# Editing an antibody against a methyltransferase DNA-binding domain protein

The target was methylated-DNA-[protein]-cysteine S-methyltransferase DNA binding domain-containing protein.

Target sequence: MNNTFDRFCLVLSQLPKGYVCSYGHLAKLAGLGGPRQSSQLLKHLPSDSTLPWYRVVNAQGKLADFVGADKQRLLLEAEGITFTSAGYIPRHYFL

Starting antibody Fv, numbered sequentially along each chain: VH: QVQLQQSGAELAKPGASVNLSCKASGYTFTDYDIHWVKQRPGQGLEWIGYIITEVGSASYNQQFKDKATLTADKSSSTAYMQLSRLTYEDSSVYYCARTGGGGWSDGAILAVWGTGTTVTVSS VL: DVLMTQIPLSLPVSLGDQASISCRSSQNLSDSSGKNFLEWYLQKPGQSPKLLIYKASNRASGVPDRFSGSGSGTDFTLKISRVEAEDLGVYYCFQGIHSPRTFGSGTKLEIK

The predicted pose of the binder on its target:
Amino acid sequence: MNNTFDRFCLVLSQLPKGYVCSYGHLAKLAGLGGPRQSSQLLKHLPSDSTLPWYRVVNAQGKLADFVGADKQRLLLEAEGITFTSAGYIPRHYFL
Amino acid sequence: QVQLQQSGAELAKPGASVNLSCKASGYTFTDYDIHWVKQRPGQGLEWIGYIITEVGSASYNQQFKDKATLTADKSSSTAYMQLSRLTYEDSSVYYCARTGGGGWSDGAILAVWGTGTTVTVSS
Amino acid sequence: DVLMTQIPLSLPVSLGDQASISCRSSQNLSDSSGKNFLEWYLQKPGQSPKLLIYKASNRASGVPDRFSGSGSGTDFTLKISRVEAEDLGVYYCFQGIHSPRTFGSGTKLEIK
């Protein structure tokens, strides 16, 4: 596949509702060099994208410290994910 | 053209509730968040909170969480804010505003503003 | 809450003057990528606010190029190279990265 971004979007579109994927795991699924490249490709999503960017979290289950983190939490909660009191996502929500 | 048309002026007594509407047109309502802003007469702007119109989840400025309730009706492309237990301090113009985008790196850019609704709380 | 301090509170000008408005935040408005989440809004008398500048330096659609934003971190500036009558009103800076979102106190741009 000559278009790394298209493969990334396809893999991202397949992440199931009610679950999360780590940046590193997403990178493996999409054939990327690592979790930083996952993060960079997420930044290239169009502003009106319907892809589930919010289902991608760090491997420890903590939301990244970024401008969209409070919206990410609301979206994940709307899908039935329950955060711990410390703000982490339990392992059973991970793919 | 993108527009947010807000409901007309409200006159209410202390202790009452009012429901303010913000009707969206010219775009896909569920693709963008709606924020609400208060402006007291002759004063600056205060951020109240926002609603994710696609899922109906809302987040509030702590100062307003017991005052304002945000909802959205997808079928009518309308966002609502209910103000409860009104006091004289709630007399203000209230704006709704739509974000410029919904991507993970965009933040709360208030790209399109509604027409404003004046609420007057008087005995 | 993030405090947004604007200077000056009132800015009397003659038409054609350059105007400069400062906004300082009590917390850093940059994310890890270096983007600055600072907006400028103009509210003309009797009107709703209108977006002028987003992410510190990007002009919104339809905003004339005489408006420019600059700054980073905690210190930001809005400049108008040649003030026109349609530019008069109250300018607000705004941060959208920290909860709650907060506005500056406003700067009234008015004719001498």
């Amino acid at each position: 596949m000559n278009n790394t971004f298209d493969r990334f979007c396809l893999v991202l579109s397949q992440l199931p509702k009610g679950y999360v994927c780590s940046y590193g795991h997403l990178a493996k699924l999409a054939g990327l060099g690592g979790p930083r490249q996952s993060s960079q490709l997420l930044k290239h999503l169009p502003s009106d994208s319907t892809l589930p960017w919010y289902r991608v979290v760090n491997a420890q289950g903590k939301l990244a410290d970024f401008v969209g983190a409070d919206k990410q939490r609301l979206l994940l909660e709307a899908e039935g994910i329950t955060f711990t009191s410390a703000g982490y996502i339990p392992r059973h929500y991970f793919l | 053209q993108v527009q947010l048309q807000q409901s007309g002026a409200e006159l209410a007594k202390p202790g009452a509730s009012v429901n303010l509407s913000c009707k969206a047109s010219g775009y896909t309502f569920t693709d963008y968040d709606i924020h609400w802003v208060k402006q007291r007469p002759g004063q600056g702007l205060e951020w109240i909170g926002y609603i994710i119109t696609e899922v109906g989840s809302a987040s509030y400025n702590q100062q307003f969480k017991d005052k304002a309730t945000l909802t959205a009706d997808k079928s009518s492309s309308t966002a609502y804010m209910q103000l409860s237990r009104l006091t004289y301090e709630d007399s203000s113009v209230y704006y709704c505003a739509r974000t410029g985008g919904g991507g993970w790196s965009d933040g709360a850019i208030l790209a399109v503003w509604g027409t404003g609704t004046t609420v007057t709380v008087s005995s | 809450d993030v405090l947004m301090t604007q200077i000056p509170l009132s800015l009397p000008v003659s038409l054609g003057d350059q105007a400069s408005i400062s906004c300082r935040s009590s917390q850093n408005l940059s994310d890890s990528s270096g983007k600055n989440f600072l907006e400028w809004y103009l509210q003309k008398p009797g009107q709703s606010p209108k977006l002028l500048i987003y992410k510190a330096s990007n002009r919104a659609s339809g905003v004339p190029d005489r408006f420019s934003g600059s700054g980073s971190g905690t210190d930001f500036t809005l400049k108008i190279s040649r003030v026109e009558a349609e530019d008069l009103g109250v300018y607000y800076c705004f941060q959208g990265i920290h909860s709650p979102r907060t506005f500056g106190s406003g700067t009234k741009l008015e004719i001498k």

Every structure and effect on binding below was computed rather than measured, and is at best a plausible estimate.

## Candidate 1

Heavy-chain p.Ser105Gly, in CDR-H3, was predicted to be neutral, so the starting antibody remained the working design. Serine had only grazed target Lys43 and Val67, and glycine grazed target Phe66 and Val67. The serine side chain apparently contributed little.

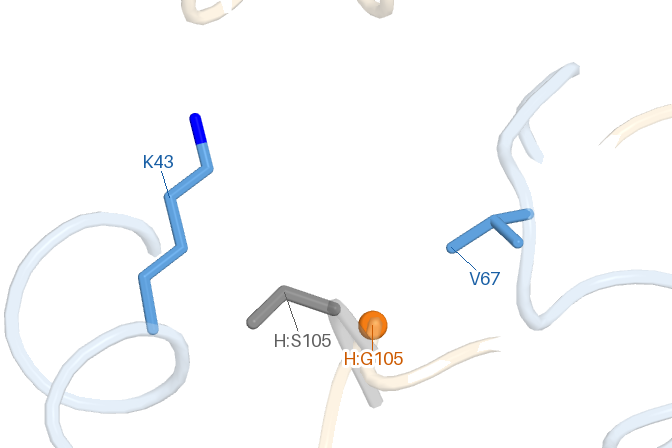
Heavy-chain p.Ser105Gly beside target Lys43 and Val67, with the old residue gray, the new one orange and the target blue. Each close-up shows one of several predicted models, with close polar atoms joined by dashes; the text counts only contacts that most of the models share.

## Candidate 2

Heavy-chain p.Tyr50Lys, in CDR-H2, came out far behind in the prediction and was discarded. Tyrosine had hydrogen-bonded to target Asp70. Lysine might seem a natural partner for that acid, but the candidate could not be placed reliably on the target, leaving its contacts unknown. Perhaps a flexible amine could not replace a hydroxyl held by a rigid ring.

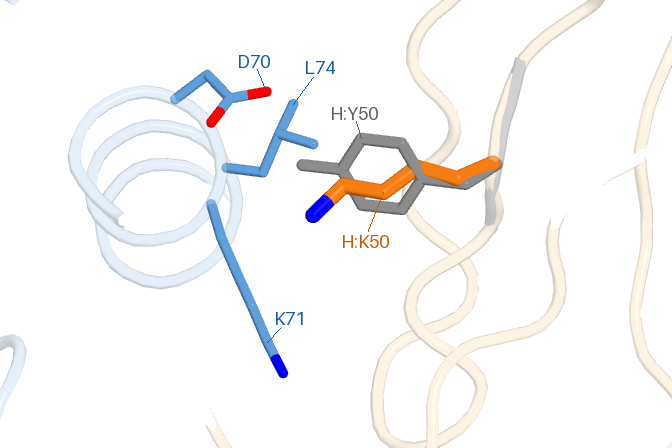
Heavy-chain p.Tyr50Lys, overlaid on the earlier design's pose, with target Asp70, Lys71 and Leu74.

## Candidate 3

Together, heavy-chain p.Tyr50Trp in CDR-H2 and p.Gly102Leu in CDR-H3 were predicted to impair binding and were dropped. Tryptophan lay against target Asp70, Lys71 and Leu74 but lacked tyrosine's hydrogen bond. Leucine kept glycine's backbone hydrogen bond with target Ser47 and added contact with Asp48. Elsewhere, heavy-chain Ser57 and Trp104 lost their packing against target Leu74 and Leu42, respectively. The added bulk may have disturbed the fit, though neither edit could be blamed alone.

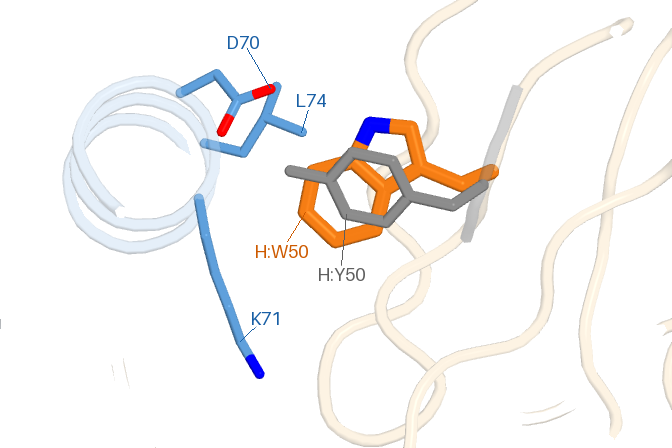
Heavy-chain p.Tyr50Trp with target Asp70, Lys71 and Leu74.

## Candidate 4

Heavy-chain p.Ser59Arg in CDR-H2 with p.Asp106Phe in CDR-H3 was computed to be unfavorable, and the working design stood. Serine had skimmed target Leu74, whereas arginine packed against it and hydrogen-bonded to the target Asp70 backbone. Aspartate had brushed target Ser47 and Val67, while phenylalanine rested on Ser47. These closer contacts did not explain the setback.

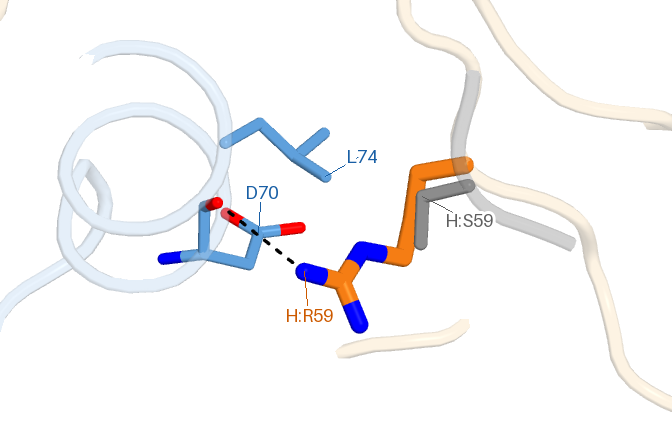
Heavy-chain p.Ser59Arg with target Asp70 and Leu74.

## Candidate 5

Heavy-chain p.Gly102Lys in CDR-H3 with light-chain p.Phe37Tyr in CDR-L1 came out ahead in the prediction, and both entered the working design. Lysine preserved the backbone bond with target Ser47 and reached Asp48, whose negative charge plausibly suited it. Tyrosine covered target Val67, as phenylalanine had.

Heavy-chain Tyr50 gained a hydrogen bond to the target Lys71 backbone. Meanwhile, heavy-chain Trp104 stopped packing against target Leu42, and light-chain Arg101 lost its salt bridge to target Asp70. The credit belonged to the pair.

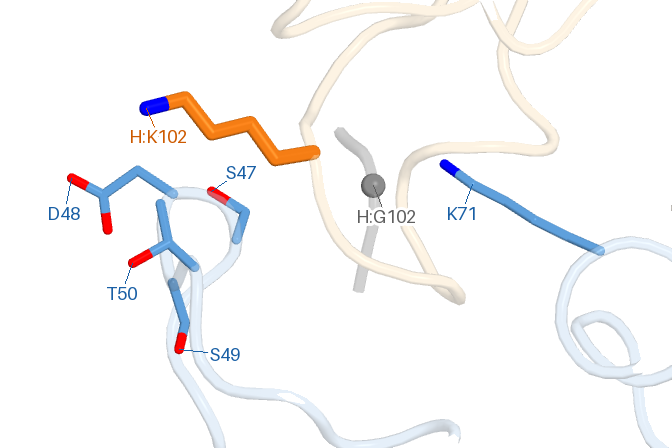
Heavy-chain p.Gly102Lys with target Ser47 through Thr50 and Lys71.

## Candidate 6

In CDR-L3, light-chain p.Ser99Ala came out about level in the prediction and was not adopted. Neither residue touched the target consistently, which probably explained why removing the hydroxyl mattered little.

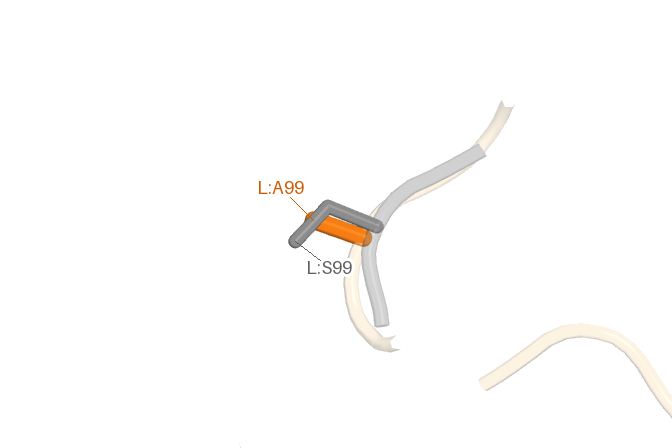
Light-chain p.Ser99Ala, with no target residue near enough to draw.

## Candidate 7

Combining heavy-chain p.Lys102Ile in CDR-H3 with light-chain p.Ile97Phe in CDR-L3 was predicted to be strongly deleterious, and neither was kept. The new isoleucine retained lysine's contacts with target Ser47 and Asp48, adding packing against Ser49 and a backbone hydrogen bond to Lys71. Heavy-chain Asp33 also packed against target Lys71, and phenylalanine met target Val67 like its predecessor. The contacts offered no explanation, although lost charge or an oversized ring could have contributed.

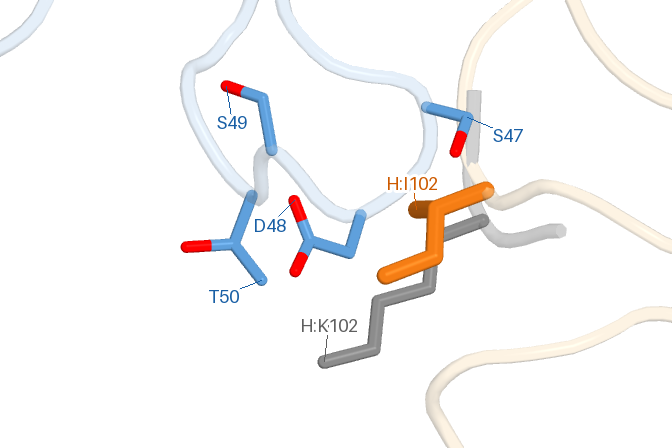
Heavy-chain p.Lys102Ile with target Ser47 through Thr50.

## Candidate 8

The heavy-chain CDR-H3 edits p.Gly103Leu and p.Ser105Lys were jointly predicted to improve binding and were carried forward. Leucine traded glycine's backbone bond with target Ser47 for packing against Leu45, Ser47 and Ser49. Where serine had merely brushed target Val67, lysine hydrogen-bonded to the backbone of target Lys43 and Leu45.

Between them, heavy-chain Trp104 regained target Leu42 and added Gly68. The longer side chains may have seated this loop better, with lysine's amine suiting exposed backbone carbonyls.

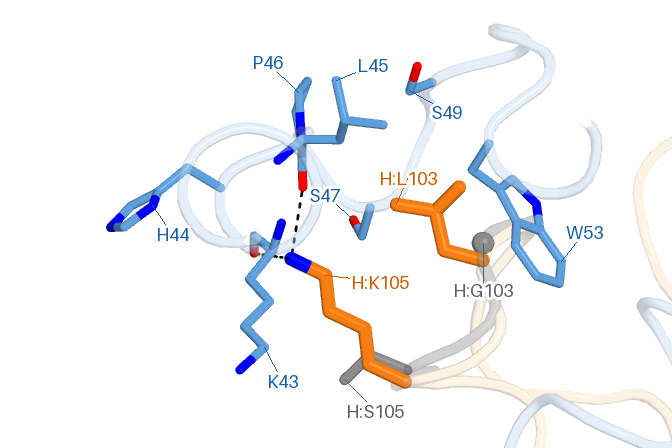
Heavy-chain p.Gly103Leu and p.Ser105Lys with target Lys43 through Ser47, Ser49 and Trp53.

## Candidate 9

Heavy-chain p.Asp106Gln, in CDR-H3, was predicted to be deleterious, so aspartate stayed. Glutamine packed against target Ser47, which aspartate had scarcely reached. However, hydrogen bonds vanished between heavy-chain Ser59 and target Asp70, and between heavy-chain Lys105 and the target Leu45 backbone. The acid may have helped position its lysine neighbor.

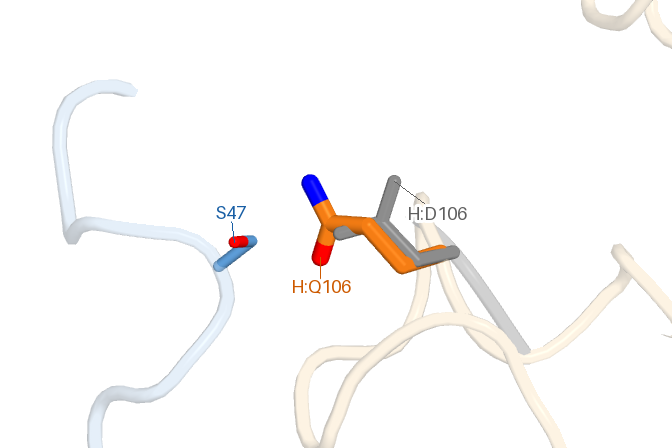
Heavy-chain p.Asp106Gln with target Ser47.

## Candidate 10

With heavy-chain p.Ser57Asn in CDR-H2 and p.Lys102Gln in CDR-H3, the candidate came out behind in the prediction and was set aside. Asparagine kept serine's packing against target Leu74 and hydrogen-bonded to its backbone. Glutamine touched target Ser47 but lost lysine's backbone bond there and its Asp48 contact.

Heavy-chain Leu103 moved from target Leu45 and Ser49 to Lys71, while heavy-chain Trp104 and Lys105 picked up target Leu45 and Ser47, respectively. Heavy-chain Ser59 lost its bond to target Asp70. The rearrangement apparently cost more than it returned.

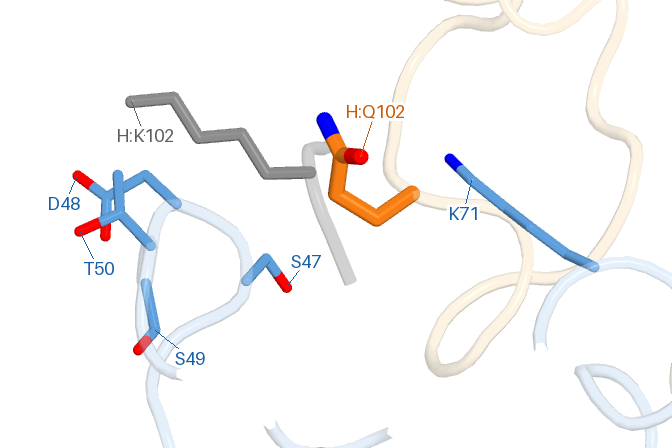
Heavy-chain p.Lys102Gln with target Ser47 through Thr50 and Lys71.

## Candidate 11

Heavy-chain p.Asp31Tyr in CDR-H1 plus p.Ser57Gly in CDR-H2 was computed to be unfavorable and was not retained. Neither residue at position 31 made lasting target contact, and glycine reduced serine's packing against target Leu74 to a graze. That loss may have mattered, despite a new hydrogen bond from heavy-chain Asp106 to target Ser47, but an indirect effect of position 31 remained possible.

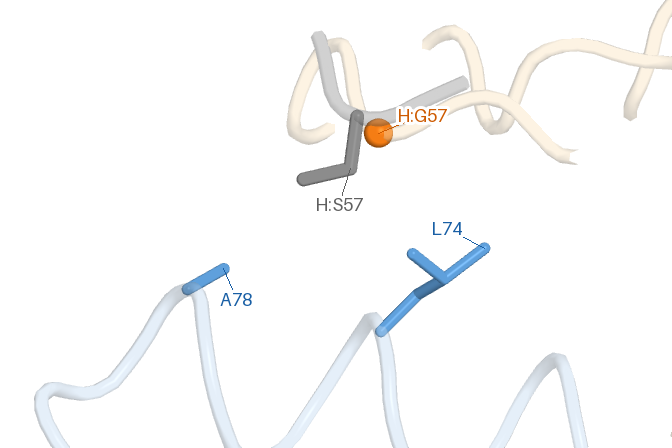
Heavy-chain p.Ser57Gly with target Leu74 and Ala78.

## Candidate 12

In CDR-H3, heavy-chain p.Leu103Gly with p.Trp104Arg was predicted to impair binding, leaving the working design unchanged. Glycine recovered its backbone bond with target Ser47 but surrendered leucine's packing. Tryptophan had spanned target Leu42, Lys43, Trp53, Phe66, Val67 and Gly68, whereas arginine kept only Trp53 and Phe66. A charged group probably suited this largely nonpolar patch poorly. At target Asp70, the light-chain Arg101 salt bridge returned and the heavy-chain Ser59 bond disappeared.

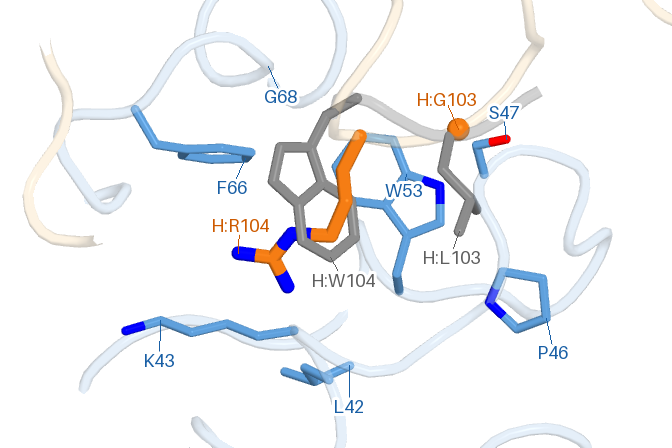
Heavy-chain p.Trp104Arg and p.Leu103Gly with target residues including Leu42, Ser47, Trp53 and Phe66.

## Candidate 13

The adjacent heavy-chain CDR-H2 edits p.Ser57Val and p.Ala58Arg were predicted to be deleterious together and were dropped. Valine packed against target Leu74 as serine had, and arginine, like alanine, hardly reached it. Heavy-chain Val55 lost its packing against target Leu75, and heavy-chain Ser59 its bond to target Asp70, suggesting that the larger residues displaced the loop.

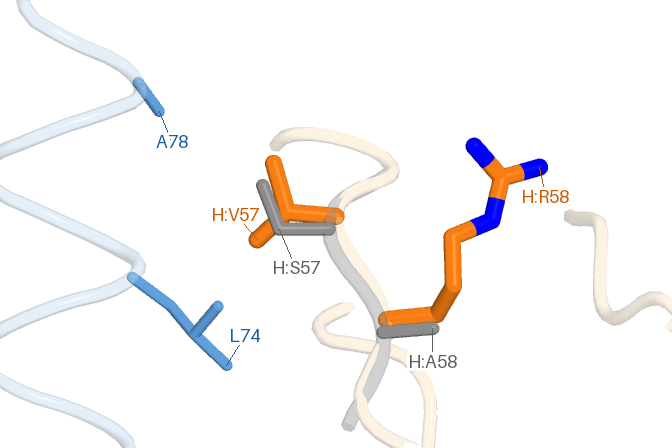
Heavy-chain p.Ser57Val and p.Ala58Arg with target Leu74 and Ala78.

## Candidate 14

Heavy-chain p.Trp104Leu in CDR-H3 with light-chain p.Ser32Trp in CDR-L1 was computed to be highly unfavorable and was rejected. Leucine kept target Trp53, Val67 and Gly68 but lost Leu42, Lys43 and Phe66, presumably being too small for the patch. The new tryptophan leaned on target Lys43, which serine had only grazed, while heavy-chain Lys105 lost its bond to that residue's backbone. Target Asp70 gained heavy-chain Tyr50 packing and the light-chain Arg101 salt bridge, but lost its bond to heavy-chain Ser59.

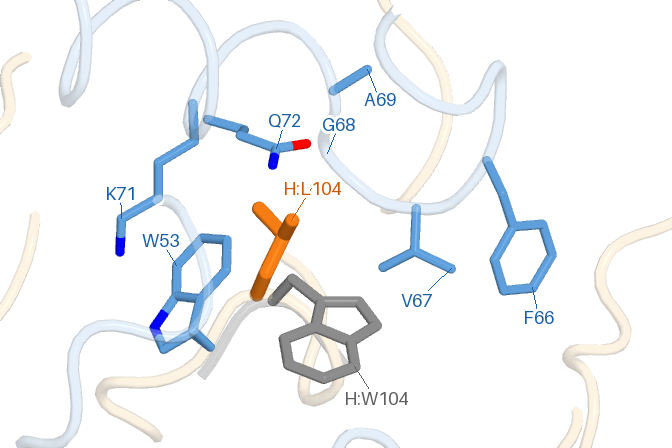
Heavy-chain p.Trp104Leu with target residues including Trp53, Phe66, Val67 and Gly68.

## Candidate 15

Light-chain p.Ile97Leu, in CDR-L3, was predicted to be beneficial and joined the working design. Both isomers packed against target Val67. Heavy-chain Lys105 gained packing against target Lys43 and Leu45, while heavy-chain Lys102 lost its backbone bond with target Ser47, and heavy-chain Leu103 left target Leu45 and Ser49. Leucine's different branching may have eased the fit, but these mixed changes gave no clear explanation.

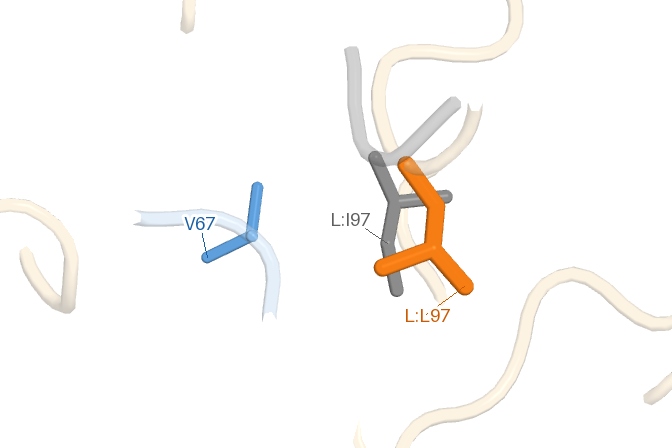
Light-chain p.Ile97Leu with target Val67.

## What the predictions favored

The best design came out far ahead of the start in the prediction, with a confidently modelled interface. It carried heavy-chain p.Gly102Lys, p.Gly103Leu and p.Ser105Lys, plus light-chain p.Phe37Tyr and p.Ile97Leu.

Final sequence: VH: QVQLQQSGAELAKPGASVNLSCKASGYTFTDYDIHWVKQRPGQGLEWIGYIITEVGSASYNQQFKDKATLTADKSSSTAYMQLSRLTYEDSSVYYCARTGGKLWKDGAILAVWGTGTTVTVSS VL: DVLMTQIPLSLPVSLGDQASISCRSSQNLSDSSGKNYLEWYLQKPGQSPKLLIYKASNRASGVPDRFSGSGSGTDFTLKISRVEAEDLGVYYCFQGLHSPRTFGSGTKLEIK

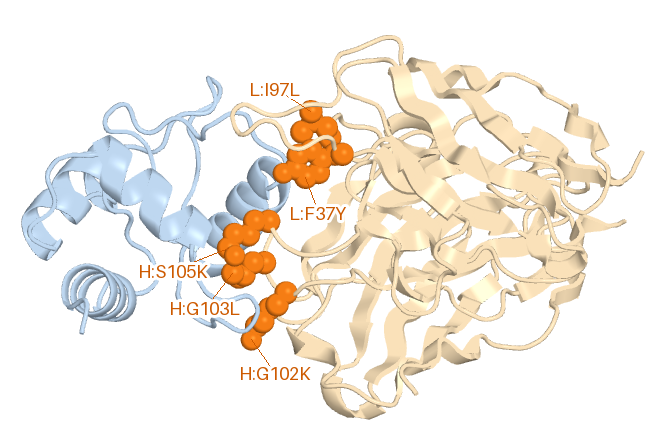
The final complex, with the target pale blue, the antibody pale orange and side chains differing from the start as orange spheres.

The predictions favored a broad aromatic, heavy-chain Trp104, on the target patch around Leu42, Trp53 and Phe66. Around it they favored heavy-chain Lys105, bonding to the target backbone, along with Lys102 and Leu103, although each arrived in a paired edit. Light-chain Tyr37 and Leu97 supplied aromatic and aliphatic cover for target Val67.

Along the target helix, the modelled interface paired heavy-chain Tyr50 and Ser59, both hydroxyl-bearing, with target Asp70, and acidic heavy-chain Asp33 with target Lys71. Nonpolar heavy-chain Ile52 and Val55, with small Ser57, covered target Leu74, Leu75 and Ala78.

The predictions argued against replacing heavy-chain Tyr50 or Asp106 and, from paired edits only, heavy-chain Trp104, Lys102 or Ser57. Extra contacts or a restored salt bridge did not rescue candidates that thinned the packing at heavy-chain position 104 or broke the hydrogen bonds to target Asp70.